# Mutational analysis of an antibody Fv designed against a bacterial cupin domain

The starting design is a 241-residue antibody Fv modelled against a bacterial Cupin 2 conserved barrel domain-containing protein. All structures and binding outcomes described here are computational predictions, not measurements.

Target sequence: MLETAFNLTQSEVKLVENVLNRDHIQINHMILNQGEALPEHYANSNVYMVVLKGNLNLTLEEETARDYTAGHLVEIPFNLKMNVRNISQPTLELMVIKAPHPDKYPGEQGKSV

Starting design: VH: QVQLVQSGAEVKKPGSSVKVSCKASGGSIYKYRISWVRQAPGQGLEWMGWIIKRFKLKNYAQKFQGRVIITADESSNTAYMELNSLKSEDTAVYYCAKNLGGGRIGGGPNGPSGLDIWGQGTMVTVSS VL: DIVLTQTPLSLPVSLGDQASISCRSSQSLIDYDAQYQLHWYLQKPGQSPKLLIYKASNRASGVPDRFSGSGSGTDFTLKISRVEAEDLGVYFCSQRYDYPTATFGAGTKLELK

Co-folded model of the target and the binder:
Amino acid sequence: MLETAFNLTQSEVKLVENVLNRDHIQINHMILNQGEALPEHYANSNVYMVVLKGNLNLTLEEETARDYTAGHLVEIPFNLKMNVRNISQPTLELMVIKAPHPDKYPGEQGKSV
Amino acid sequence: QVQLVQSGAEVKKPGSSVKVSCKASGGSIYKYRISWVRQAPGQGLEWMGWIIKRFKLKNYAQKFQGRVIITADESSNTAYMELNSLKSEDTAVYYCAKNLGGGRIGGGPNGPSGLDIWGQGTMVTVSS
Amino acid sequence: DIVLTQTPLSLPVSLGDQASISCRSSQSLIDYDAQYQLHWYLQKPGQSPKLLIYKASNRASGVPDRFSGSGSGTDFTLKISRVEAEDLGVYFCSQRYDYPTATFGAGTKLELK
Repeated sequence: MLETAFNLTQSEVKLVENVLNRDHIQINHMILNQGEALPEHYANSNVYMVVLKGNLNLTLEEETARDYTAGHLVEIPFNLKMNVRNISQPTLELMVIKAPHPDKYPGEQGKSV
Repeated sequence: QVQLVQSGAEVKKPGSSVKVSCKASGGSIYKYRISWVRQAPGQGLEWMGWIIKRFKLKNYAQKFQGRVIITADESSNTAYMELNSLKSEDTAVYYCAKNLGGGRIGGGPNGPSGLDIWGQGTMVTVSS
Repeated sequence: DIVLTQTPLSLPVSLGDQASISCRSSQSLIDYDAQYQLHWYLQKPGQSPKLLIYKASNRASGVPDRFSGSGSGTDFTLKISRVEAEDLGVYFCSQRYDYPTATFGAGTKLELK
């Protein structure tokens, strides 16, 4: 077949899954229930968050948190400190795209998983 | 083959400071995340902080914030951990360790995959 | 902070026995890249810790295949299929889930009966 299709996992509990891993792109799918969050971290590539459902509460560095609803795409440059939370809705569902793959971001050499 | 060699044991009085060195060989300290972990006698392991010189990043465990200073000197290929205002409960073996992989761990200052190379440890005794 | 609870704290064995050590986390350790930053170390008397297993299930270089790690979410296990004398010592689990803090379990002493 010329194309490859990937299923997104349905979950009633917190989920973080790799959907696609290529040198040029990593795509993750995430589900956060109300009150849940990702661990605080720094963007390990250029990050693009697509809100599929719910409300993304996003804090970057020391800035005031902002909210993004379904249909938004949010671009986050490499190395910004991030806090990703679901504070207001029963379910937050995200596609999280990193380009290039974090392991291939310029300056990563000799890295293994 | 990366190796980490630490400075020798020290005996200190309460209220003083100690600075432990960690010299790398077989690789450049510039690229590594160097973590500091201590172990009090008969106790478990306690993380203190880390530095990655390449990205000008460092971080300290909250317990040690304000008392610990972690630095690295690329020219001597040596990392340092300085602990100030010493108390008797700071008596411990202090270890430096490098994370798995090259010098970057999935971008930015994100935590290590694991600490694969450890120094031999430096005993610091704090007594009056 | 995330608390890691190891059981048992002391595990008496005979050489050749299978050994199993548990590490339970106070919260899920799935990170933003769908990895478990849960690692296992062995510290022999008078020595520095040595990395055995990283990211829950990967053996570090030079670690014999009698060591295996498994688990997900909050529950992780280190198994030794046939204990040898060189395996005696204290086993620690560690995690780095929520940046920048890392924590260690209290340790499990593997010792002869």

Heavy- and light-chain residues carry the prefixes H: and L:, and target residues have none. Numbering is sequential along each chain, not by an antibody scheme.

The Fv sits on the target through CDR-L1, CDR-L3 and CDR-H3. In CDR-L1, L:Ile30 contacts Val16, L:Tyr32 contacts His41, and L:Ala34 lies against Val16 and Glu17, while L:Asp33 hydrogen-bonds to Asn44 and forms a salt bridge with Lys98. In CDR-L3, L:Tyr97 meets Lys14 and Pro39, L:Asp98 meets Glu40, and L:Tyr99 rests on Tyr42. In CDR-H3, H:Arg104 contacts Phe78, and H:Pro109 and H:Asn110 converge on Tyr42.

Each variant is made from, and compared with, the parent sequence, meaning the best design up to that point.

## 1. H:I105W/H:P109L

In CDR-H3, H:Ile105 has no consistent target contact, and H:Pro109 rests against Tyr42. In summary, the pair is a predicted setback and is not kept. No reliable placement emerges. Losing the proline may loosen the loop, although the mutations cannot be judged separately.

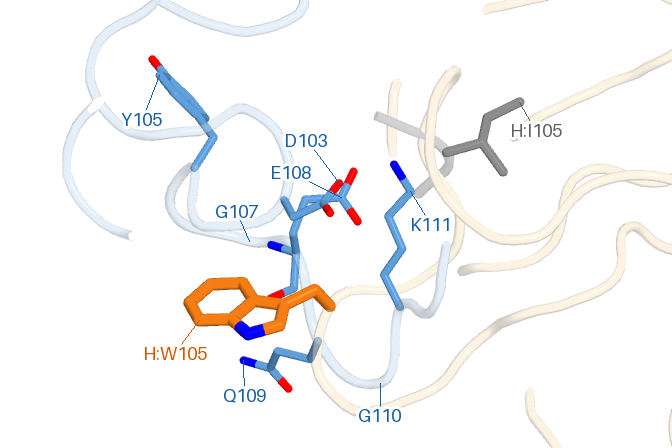
H:I105W near target Asp103, Tyr105 and Glu108, with the old side chain gray, the new one orange and target residues blue. Here and below, any dashes link polar atoms that lie close in one sampled model; a bond that most other predictions lack is treated as absent in the text.

## 2. L:Y97L/L:D98Y

In CDR-L3, L:Tyr97 hydrogen-bonds to Lys14 and contacts Pro39, while L:Asp98 hydrogen-bonds to the Glu40 backbone. In this variant, predicted binding is weaker than in the parent sequence, which is retained. The new contacts are uncertain, but removing the original hydroxyl and carboxylate plausibly costs polar anchoring.

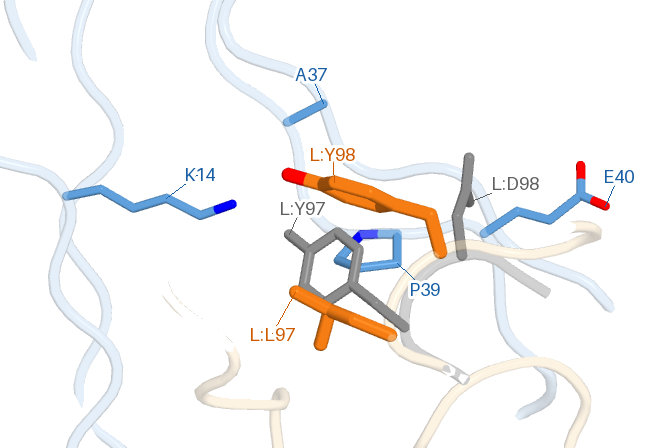
L:Y97L/L:D98Y with target Lys14, Ala37, Pro39 and Glu40.

## 3. H:R54H/L:D98G

H:Arg54 in CDR-H2 only grazes Gly107 and Glu108, and L:Asp98 bonds to the Glu40 backbone. The mutations are predicted to render the binder less potent and are discarded. The complex is poorly defined. Glycine offers no side-chain hydrogen bond and may slacken CDR-L3, though its effect is not isolated.

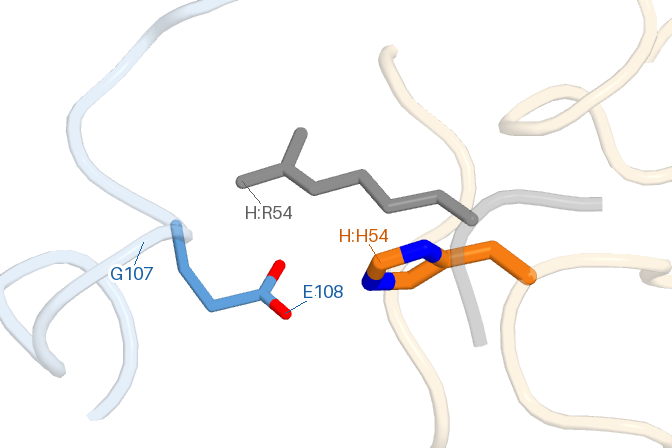
H:R54H with target Gly107 and Glu108.

## 4. H:L57K/H:G106Y/H:G107P

H:Leu57 in CDR-H2 and H:Gly106 in CDR-H3 lack persistent contacts, and H:Gly107 just brushes Asn44. The modelled complex is likely tighter than with the parent sequence, and all three mutations are carried forward.

In a shifted pose, H:Lys57 lies against Tyr42 and forms a salt bridge with Glu61. H:Tyr106 nestles among Tyr42, Asn44, Phe78 and Asn79, hydrogen-bonding to Asn79 and, through its backbone, to Glu108. The H:Pro107 backbone bonds to Asn44, and H:Arg104 gains a hydrogen bond to the Pro102 backbone. Tyrosine plausibly suits this mixed aromatic and polar patch, and proline may stiffen the loop, but no single mutation can be credited.

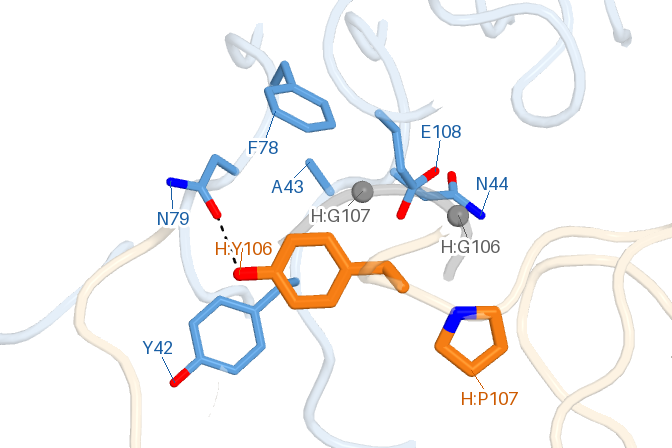
H:G106Y/H:G107P with target Tyr42, Asn44, Phe78, Asn79 and Glu108.

## 5. H:Y106M/L:Y32N/L:Y97R

H:Tyr106 occupies the patch around Phe78, and L:Tyr97 contacts Pro39. L:Tyr32 lies against Leu38, His41 and Lys98, with its backbone bonded to Asn28. For predicted binding, the combination is highly detrimental, and it is dropped. No dependable pose results, possibly because aromatic packing is stripped from three loops at once.

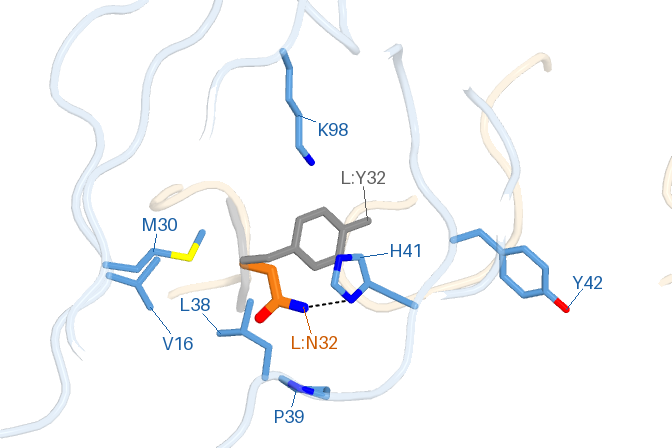
L:Y32N with target Met30, Leu38, His41 and Lys98.

## 6. H:Y106R/H:P109K/H:G111K

In CDR-H3, H:Tyr106 sits by Tyr42 and Phe78, H:Pro109 now contacts His101 and Asp103, and H:Gly111 skims Asp103. The computed result is a large setback, and the parent sequence stands. The binder cannot be placed reliably. Added positive charge apparently fails to replace the original packing, despite the nearby aspartate.

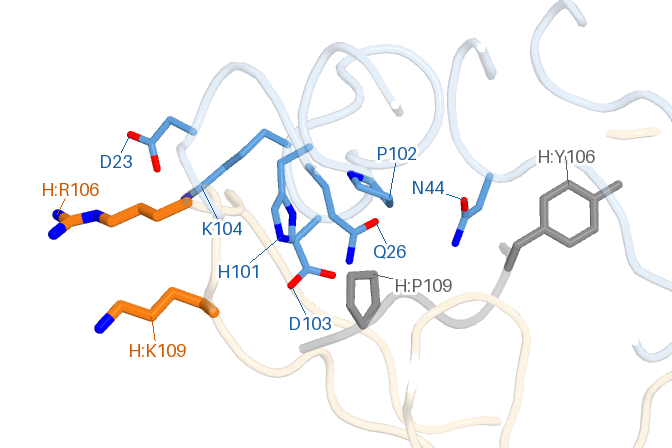
H:Y106R/H:P109K with target Asn44, His101, Pro102 and Asp103.

## 7. H:R54Q/H:N110A/L:A34I

H:Arg54 hydrogen-bonds to the Gly107 backbone, H:Asn110 bonds to Asp103 through both side chain and backbone, and L:Ala34 abuts Val16 and Glu17. In this variant, modelled binding is far weaker than in the parent sequence, which is kept. The interface is unresolved, but lost hydrogen bonds and crowding by isoleucine are both possible causes.

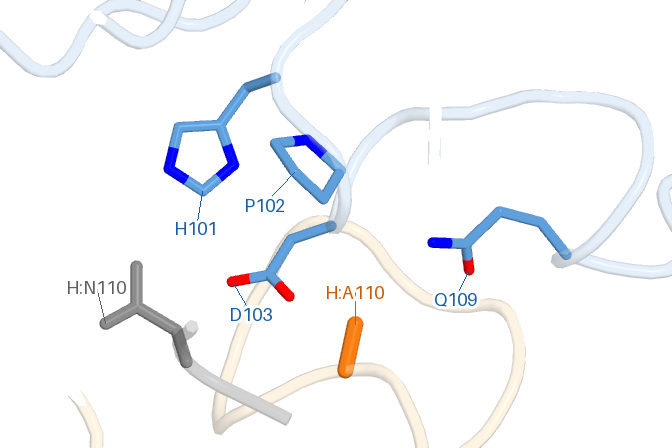
H:N110A with target His101, Pro102, Asp103 and Gln109.

## 8. L:D33E/L:A34G

L:Asp33 pairs with Asn44 and Lys98, and L:Ala34 touches Val16 and Glu17. These mutations are expected to render the binder much less potent and are not adopted. No trustworthy arrangement is found. Since charge is conserved, the likelier causes are glutamate's extra length or glycine's flexibility and missing methyl group.

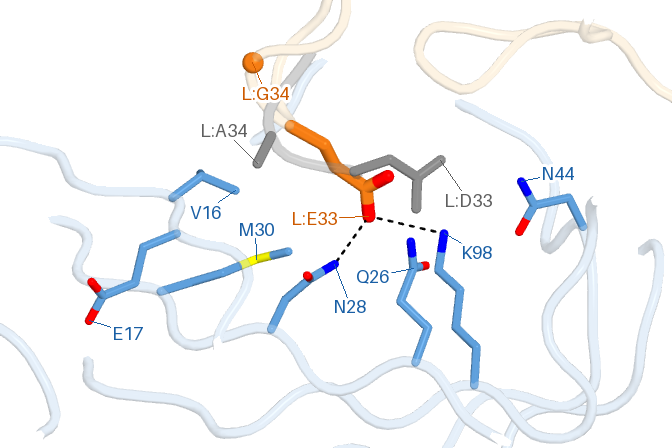
L:D33E/L:A34G with target Val16, Glu17, Asn44 and Lys98.

## 9. H:Y106R

H:Tyr106 contacts Tyr42, Asn44, Phe78 and Asn79. The predicted complex bearing arginine is likely far looser than with the parent sequence, so tyrosine stays. Although the new pose is uncertain, this mutation alone suffices for a large loss. A flexible, charged chain probably cannot fill this patch as the ring does.

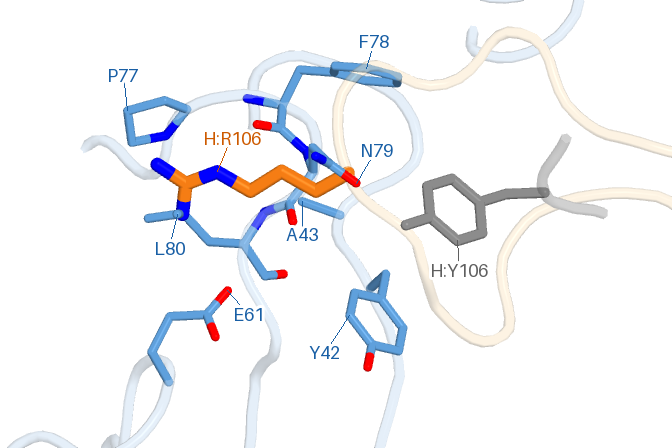
H:Y106R with target Tyr42, Glu61, Phe78 and Asn79.

## 10. L:Y32K

L:Tyr32 rests against Leu38, His41 and Lys98. For computed binding, lysine is detrimental, and it is not retained. Its contacts cannot be assigned. Loss of the aromatic surface, shared with the earlier asparagine variant, is a plausible cause, and repulsion from Lys98 may add to it.

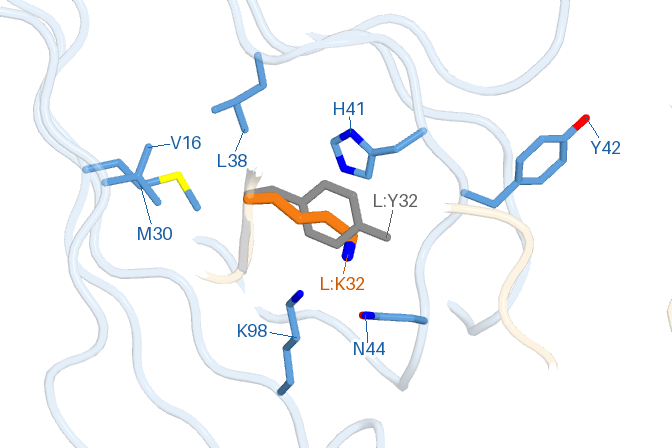
L:Y32K with target Met30, Leu38, His41 and Lys98.

## 11. H:K57R/L:I30K/L:Y32R

H:Lys57 engages Tyr42 and Glu61, L:Ile30 touches Val16, and L:Tyr32 lies against Leu38, His41 and Lys98. The prediction amounts to a major setback, leaving the parent sequence unchanged. No clear binding mode appears. Charged replacements probably suit the nonpolar contacts of CDR-L1 poorly, while the contribution of H:K57R is unknown.

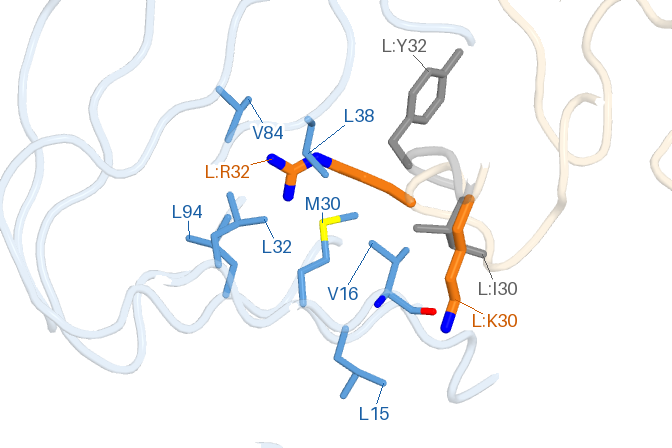
L:I30K/L:Y32R with target Val16, Met30, Leu32 and Leu38.

## 12. H:I105G

H:Ile105 in CDR-H3 now lies against Glu108 and hydrogen-bonds to it through the backbone. In the glycine variant, predicted binding is stronger than in the parent sequence, and the mutation is carried forward.

H:Gly105 makes no lasting contact, and the pose shifts. H:Pro109 gains contacts with Tyr42, Asn44 and Phe78, whereas H:Tyr106 leaves Tyr42 and H:Arg104 loses its Pro102 hydrogen bond and a salt bridge to Glu108. This exchange does not clearly explain the gain, though glycine may let the loop settle more comfortably.

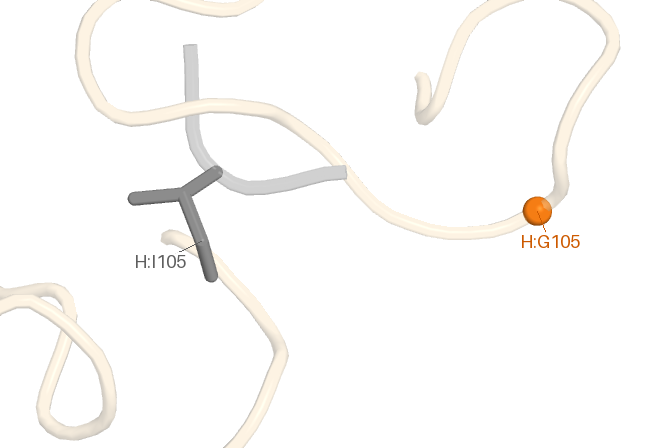
H:I105G, with no target residue near enough to be drawn.

## 13. H:K53P/L:P100K

H:Lys53 in CDR-H2 has no regular target partner, and L:Pro100 in CDR-L3 only just reaches Glu40. The modelled complex is likely tighter than with the parent sequence, and both mutations are kept.

L:Lys100 forms a salt bridge with Glu40, and L:Tyr99 gains a backbone-to-backbone hydrogen bond with the same residue. H:Pro53 remains without a stable contact. Charge pairing is the most visible explanation, but an indirect contribution from the proline cannot be excluded.

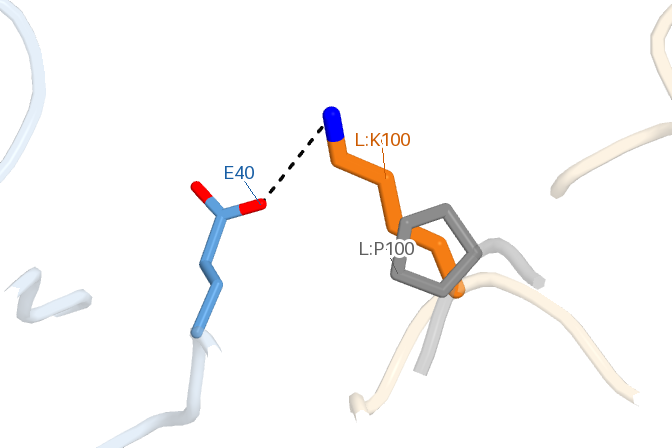
L:P100K with target Glu40.

## 14. L:Y97K

L:Tyr97 hydrogen-bonds to Lys14 and leans on Pro39. For predicted binding, the mutation is strongly detrimental, and it is rejected. The binder adopts a different pose, in which L:Lys97 has no consistent partner. Like leucine and arginine earlier, lysine lacks the ring that probably suits Pro39, and it may also repel Lys14.

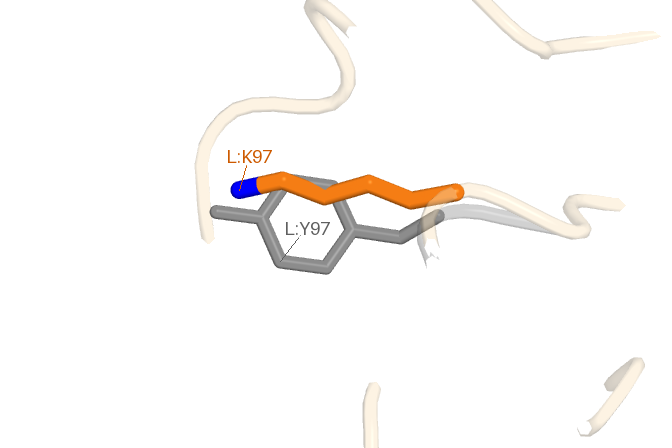
L:Y97K, with no target residue within drawing range.

## 15. H:P109W

H:Pro109 sits against Tyr42 and Asn79. The computed outcome is a setback, so proline remains. The pose shifts, H:Trp109 finds no stable contact, and L:Tyr99 loses its Glu40 backbone bond and its contact with Lys81. Proline's compact, rigid ring may be what fits here, consistent with the earlier variants containing leucine or lysine.

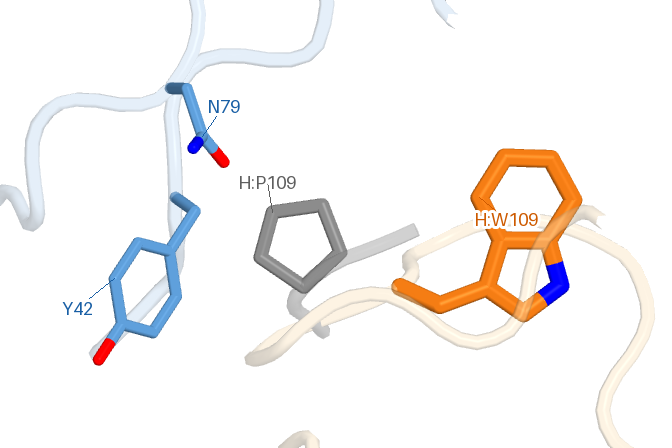
H:P109W with target Tyr42 and Asn79.

## Final design and target preferences

The best design is variant 13, which carries H:K53P/H:L57K/H:I105G/H:G106Y/H:G107P/L:P100K. It is predicted to bind far better than the starting design, with moderate confidence in the modelled interface.

Final design: VH: QVQLVQSGAEVKKPGSSVKVSCKASGGSIYKYRISWVRQAPGQGLEWMGWIIPRFKKKNYAQKFQGRVIITADESSNTAYMELNSLKSEDTAVYYCAKNLGGGRGYPGPNGPSGLDIWGQGTMVTVSS VL: DIVLTQTPLSLPVSLGDQASISCRSSQSLIDYDAQYQLHWYLQKPGQSPKLLIYKASNRASGVPDRFSGSGSGTDFTLKISRVEAEDLGVYFCSQRYDYKTATFGAGTKLELK

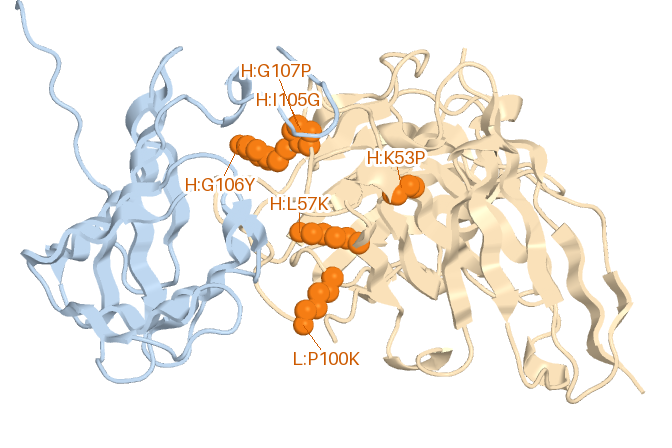
The final complex, with the target pale blue, the binder pale orange and side chains that differ from the start as orange spheres.

The predictions favor a binder that surrounds the target segment from Pro39 to Asn44. In the light chain, this means aromatic rings at L:Tyr32 against His41, L:Tyr97 against Pro39 and Lys14, and L:Tyr99 along Glu40 to Tyr42 and Lys81. Complementary charges accompany them, with the short acidic L:Asp33 facing Lys98 and the basic L:Lys100 facing Glu40. Nonpolar L:Ile30 and small L:Ala34 cover Val16.

In the heavy chain, the models favor glycine at H:105, with compact H:Pro109, polar H:Asn110 and H:Lys57 gathered around Tyr42. H:Phe55 contacts Gln109, and H:Tyr106, preferred over arginine in an earlier pose, ends against Pro102. Single mutations support the preferences at H:105, H:106, H:109, L:32 and L:97, while the others rest on modelled contacts or combined mutations.

The predictions disfavor replacing the tyrosines at L:32, L:97 or H:106 with basic residues, enlarging H:Pro109, and reshaping the L:Asp33 and L:Ala34 pair. Added positive charge appears most useful where it reaches an acidic partner without sacrificing existing packing.